# Mutating a nanobody against Photobacterium profundum Crl

The surface that the nanobody covered on the sigma factor-binding protein Crl, from Photobacterium profundum, consisted mainly of one helix and the strands beside it. Leucines and aromatic rings formed a hydrophobic patch there, bordered by acidic side chains and lysines. All the structures and binding effects described here, however believable, were computed and not measured.

Target sequence: MTTDTIFPPHGRLMTKLTALGPYLRKQQSKEGEFFFDCLASCISANKSPEEREFWGWWLVLTATDIGFEYRYDFGRYDAKGNWIKGTLPAKHTEAVLKTLDDFYVKLTKFVKEDCQLDLQASAELEEAVLGSA

Starting nanobody: QVQLQESGGGLVQPGGSLRLSCAASGFPIEDSSMYWVRQAPEKGLEWVSTIMKSTGAKYYADSVKGRFTVSRDNAKNTLYLQMNSLKPEDAAQYYCAKSDDDGGDDDFGYRGQGTQVTVSS

Here is the predicted structure of the unmutated complex.
Amino acid sequence: MTTDTIFPPHGRLMTKLTALGPYLRKQQSKEGEFFFDCLASCISANKSPEEREFWGWWLVLTATDIGFEYRYDFGRYDAKGNWIKGTLPAKHTEAVLKTLDDFYVKLTKFVKEDCQLDLQASAELEEAVLGSA
Amino acid sequence: QVQLQESGGGLVQPGGSLRLSCAASGFPIEDSSMYWVRQAPEKGLEWVSTIMKSTGAKYYADSVKGRFTVSRDNAKNTLYLQMNSLKPEDAAQYYCAKSDDDGGDDDFGYRGQGTQVTVSS
């Protein structure tokens, strides 16, 4: 723990993180932990809204002693809103990765430049997920 | 005109390694997000890995994380895929692809002819 690290208050963090895009989910976030997700690419746009499924991502930003760490994953949201982890289909990959990368650029700028805090990938991201495709 | 040419495939034993190359012409490779995708017989096109133009960030399908590494050499205008610890389920035709212009087409408008990777004991 460093005595020189100064974090913005939680309310200011919520306001600024909300401004980075339409991804922050306030009801799933708490002090020191911010949850984001994106329904980036619709699988069946011709279906009624309640039958649609989306490929996307989630990201969790967690406070550390000197800044934040992040972890993220890809998958799809089924028609009932359940998250199902999975490998991105080739035809949806560009849209999903573009939204995540655009968000990551803004997040990095905010944390490192505006807050002058550290931002690093969680150690959990270093473990390979050895699932079958 | 955009052209992509994959190479480096071949026959390898399980646990073996291969390095795929994708020579690009007609555009600077660093100006596009570049993708590796693969297709096994009777299967659809499966995303493998991406290197993003903006950040240089690298993304991998779960099935290849920790075993495959994407990279690029801007001076040679070439994309690479280092494949280690190969498994029979990695056998496929591998293609490199570039992102197309923003027009709603998600099928990768520019791919090479591919290079075959075969994994057998």

Residues are numbered sequentially along each chain, not by an antibody scheme. In the starting model, the binder's W47, T50, M52 and Y59 gathered around target L97, while its S54 and T55 hydrogen-bonded to target D101. CDR3 lay at the beginning of the helix, by target A90 and K91. This design was the first reference, the running best from which each candidate was made and against which it was judged.

1. Mutating binder M to I at position 52 greatly reduced predicted binding. This CDR2 methionine had rested against target L97 and D101, and with isoleucine the nanobody could not be placed reliably. A side chain that branches near the backbone may fit this spot less well than a slender, flexible one.

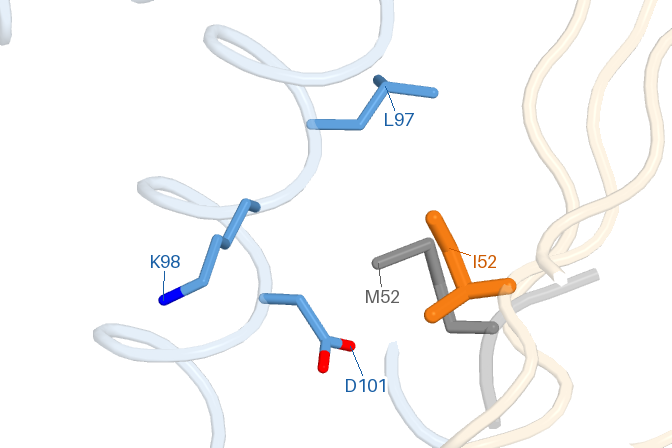
M to I at position 52, with the old side chain gray, the new one orange, and target L97, K98 and D101 blue. The close-ups each come from a single predicted structure, whose polar contacts are dashed; the text follows the consensus of the predictions, so the two can differ.

2. With M to K at position 52, the candidate came out far behind in the prediction. Methionine's contacts with target L97 and D101 again gave way to an uncertain pose. Lysine is flexible too, but placing its charge beside the leucine probably cost more than the nearby aspartate could repay.

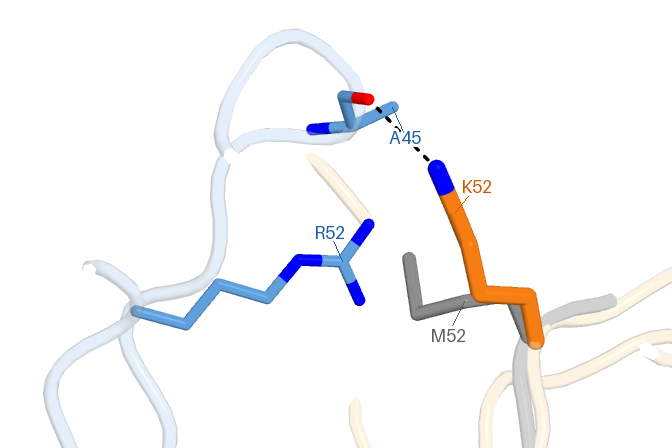
M to K at position 52, with the old binder laid onto the new pose and target A45 and R52 drawn.

3. P to T at position 28 left predicted binding essentially unchanged. Neither residue at this CDR1 position kept a contact with Crl. Elsewhere, binder K65 approached target K85 and E127, and binder F108 left target A90. The starting design remained the reference.

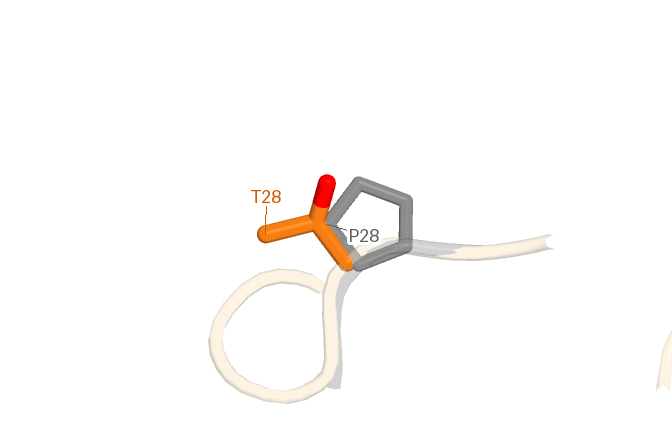
P to T at position 28, with no target residue near enough to draw.

4. The candidate with Y to H at position 59 underperformed in silico. Tyrosine had lain against target Y72, F74, L97 and L100. Histidine kept Y72 and L97, even hydrogen-bonding to the former, but lost F74 and L100, and binder W47 slipped off target L97. The smaller, more polar ring seemed to cover too little of the hydrophobic patch.

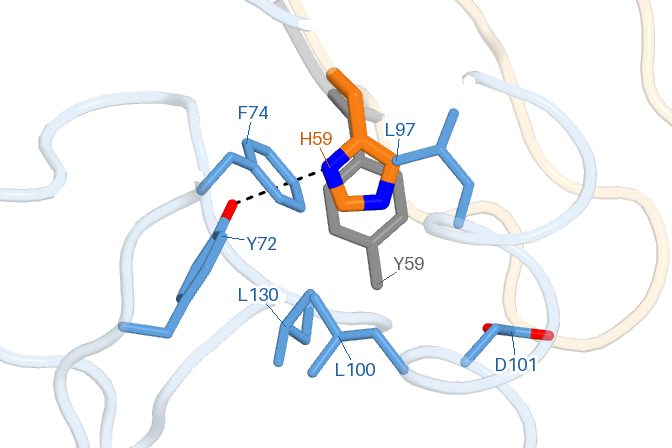
Y to H at position 59, among target Y72, F74, L97 and L100.

5. D to S at position 106 improved the modelled interface. The CDR3 aspartate had leaned on target K91, whereas serine lay against target E94 and hydrogen-bonded to it. A neutral hydroxyl presumably suited that glutamate better than another negative charge did. This candidate became the reference.

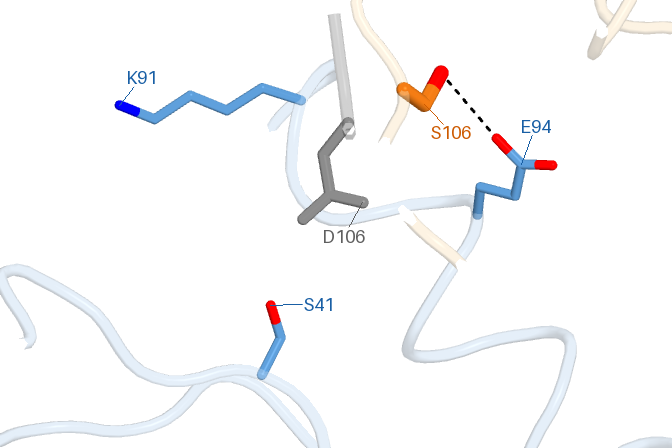
D to S at position 106, near target S41, K91 and E94.

6. T to S at position 55 came out ahead in the prediction and was carried forward. Both residues hydrogen-bonded to target D101, but only threonine also pressed against it. Removing the methyl group may have eased crowding while preserving the useful hydroxyl.

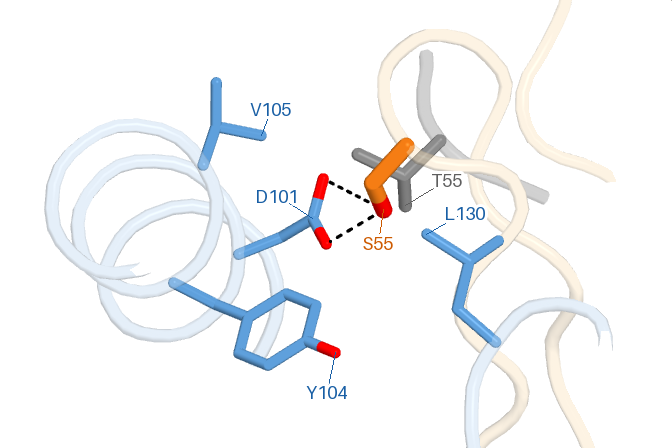
T to S at position 55, beside target D101, Y104 and V105.

7. One candidate combined K to I at position 58, S to R at position 99 and G to L at position 109, and its modelled interface deteriorated sharply. Binder I58 met target V129, where lysine had made only glancing contacts, and position 109 stayed free. Arginine replaced serine's hydrogen bond to target E94 with a salt bridge and also bonded to the backbone of target A90. However, the nanobody shifted, and its Y35 lost target T93 and E94. Arginine's bulk may have contributed, though no mutation was tested alone.

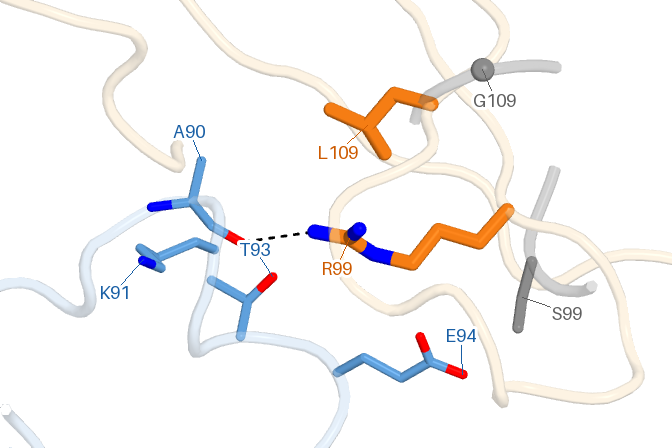
S to R at position 99 and G to L at position 109, with target A90, K91, T93 and E94.

8. Together, M to D at position 52, K to L at position 58 and D to E at position 105 reduced predicted binding severely. No trustworthy pose emerged. Binder K58 and D105 had only grazed Crl, so the likeliest cause was losing methionine from target L97 and D101, particularly as its replacement would put one acid beside another. The other mutations could not be excluded.

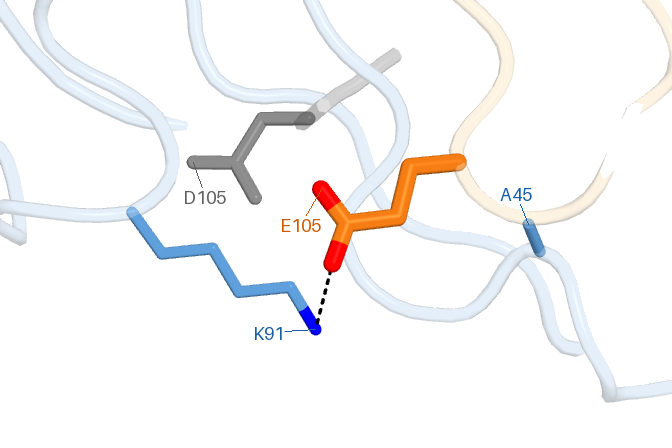
D to E at position 105, with the old binder laid onto the new pose and target A45 and K91 drawn.

9. After D to G at position 107, the candidate finished about level in the prediction. Aspartate had no lasting partner, and glycine merely brushed target A90 and K91. In a shifted pose, binder K58 gained hydrogen bonds to Crl's C-terminal backbone, while binder Y35 and M52 lost contacts on the helix. These changes may have cancelled out, and the mutation was not kept.

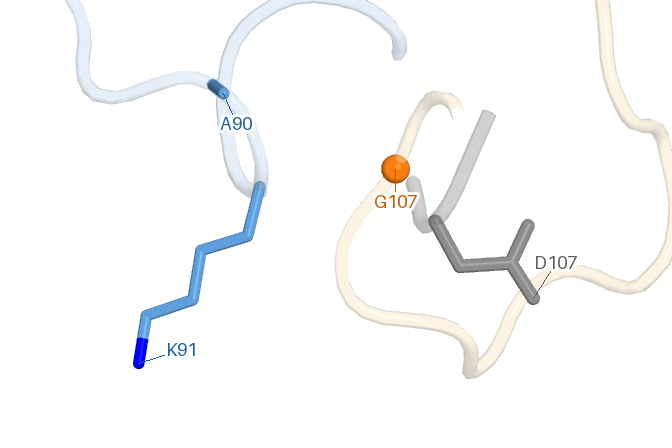
D to G at position 107, next to target A90 and K91.

10. Pairing P to T at position 28 with A to R at position 57 improved predicted binding slightly. Alanine had scarcely reached Crl, but arginine extended along target Y70 and Y104 and hydrogen-bonded to Y70. Binder T28 still had no steady contact and had been neutral alone, so arginine was the more plausible contributor. Both mutations entered the reference.

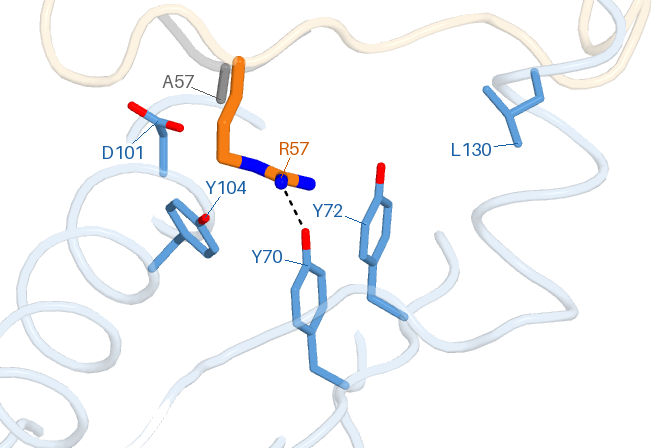
A to R at position 57, with target Y70, Y72, D101 and Y104.

11. The candidate carrying R to W at position 57, Y to I at position 59 and D to H at binder position 101 underperformed in silico. Tryptophan kept the hydrogen bond to target Y70 and spread over more surface, but isoleucine lost tyrosine's contact with target L100 and its hydrogen bond to target D101. Histidine removed a negative charge near target E94 without finding a partner. The pose also moved, and the individual effects could not be separated.

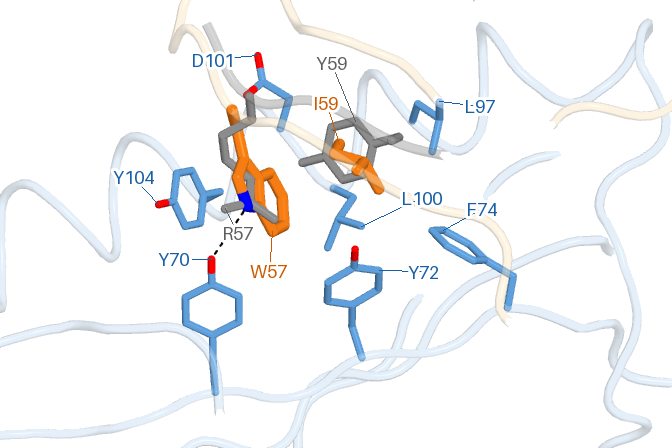
R to W at position 57 and Y to I at position 59, facing target Y70, Y72, F74, L97, L100, D101 and Y104.

12. T to Y at position 50, with D to H at binder position 101, put the candidate far behind in the prediction. Threonine had sat against target L97 and the aspartate near target E94, but now the complex had no dependable arrangement. Tyrosine may have been too large for the crowded space around L97. Yet the histidine appeared only in candidates that lost ground, so it might have shared the blame.

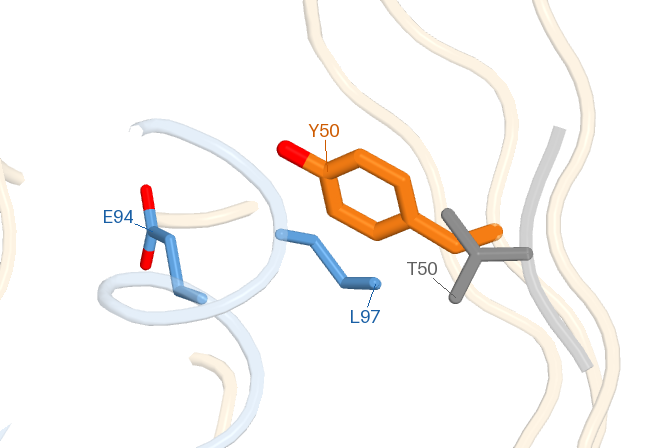
T to Y at position 50, by target E94 and L97.

13. With I to F at position 29, K to L at position 58 and S to G at position 99, the candidate outperformed the reference in silico and replaced it. The new residues did little directly: F29, like isoleucine, stayed clear of Crl, L58 skimmed it as lysine had, and G99 gave up serine's hydrogen bond to target E94. Instead, the backbone of binder D100 bonded to that glutamate, and binder R57 gained a hydrogen bond to target Y72 and a salt bridge with target E127. The mutations may have let their neighbours settle, though none could be credited individually.

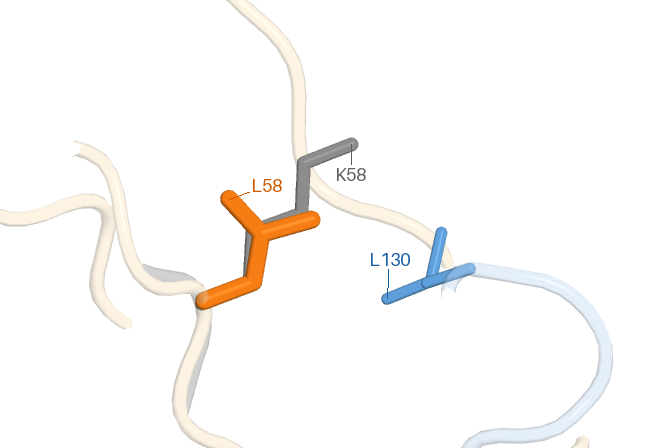
K to L at position 58, with target L130.

14. The combination of R to D at position 57, L to I at position 58 and G to D at position 103 greatly reduced predicted binding. The nanobody's placement became uncertain. Its L58 and G103 had been marginal to the interface, whereas R57 had engaged target Y70, Y72, Y104 and E127. A short acid would probably forfeit those contacts and repel E127, although the accompanying mutations may also have mattered.

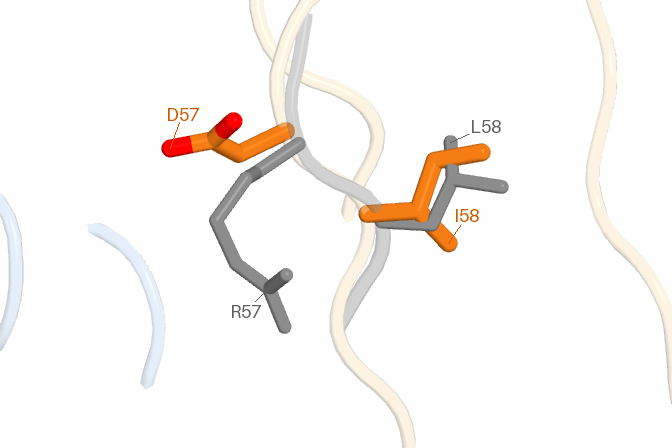
R to D at position 57 and L to I at position 58, with the old binder laid onto the new pose and no target residue near enough to draw.

15. With R to W at position 57 alone, the modelled interface deteriorated badly. Tryptophan still lay against target Y70 and Y104 and added V129 and L130, but arginine's hydrogen bonds and salt bridge were gone. Binder S54 also lost its hydrogen bond to target D101. Extra hydrophobic contact apparently could not replace these polar interactions.

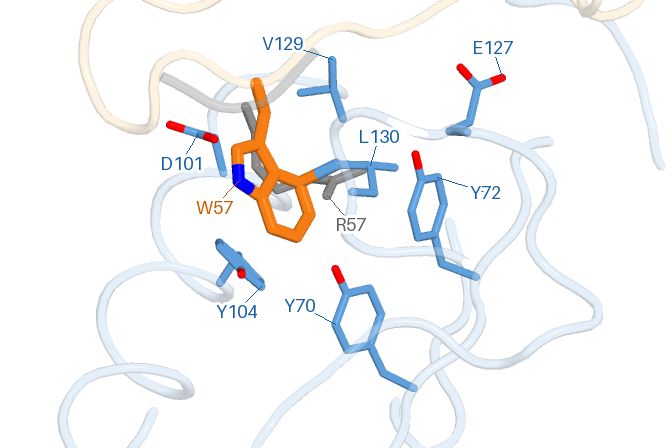
R to W at position 57, amid target Y70, Y72, Y104, E127, V129 and L130.

The best design overall was candidate 13, which came out far ahead of the start in the prediction and had a confidently modelled interface. Its new residues were T28, F29, S55, R57, L58, G99 and S106.

Final nanobody: QVQLQESGGGLVQPGGSLRLSCAASGFTFEDSSMYWVRQAPEKGLEWVSTIMKSSGRLYYADSVKGRFTVSRDNAKNTLYLQMNSLKPEDAAQYYCAKGDDDGGDSDFGYRGQGTQVTVSS

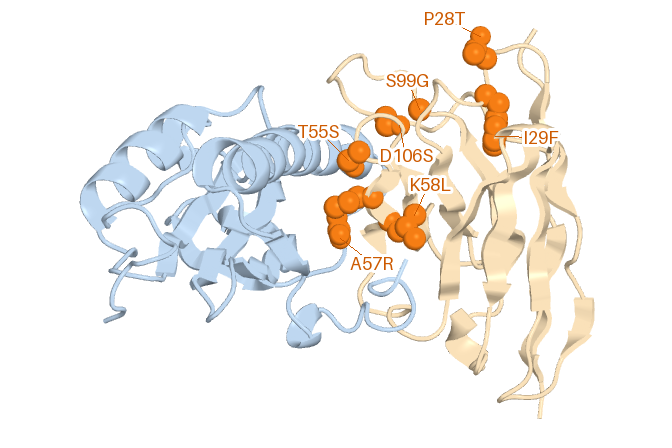
The whole final complex, with Crl pale blue, the nanobody pale orange and the side chains that differ from the start as orange spheres.

Against this face of Crl, the predictions favored a closely fitted hydrophobic centre with a polar rim. Binder W47, T50, M52 and Y59 carried the centre around target L97, with a preference for flexible, nonpolar methionine at 52, a full tyrosine ring at 59 and probably a small residue at 50. Binder Y35, L45 and F108 covered the start of the helix, though they, like W47, were never varied.

At the rim, the predictions favored small hydroxyl side chains at binder positions 55 and 106, facing target D101 and E94. Position 57 did best with a long, positive hydrogen-bond donor that could reach the target's tyrosines and E127, and glycine at 99 was favored only as part of a combination. The mutations to avoid were branched or charged residues at 52, histidine at 59 and tryptophan at 57. With less certainty, since they came with other mutations, so were an acid at 57, isoleucine at 59 and bulky residues at 50 or 99.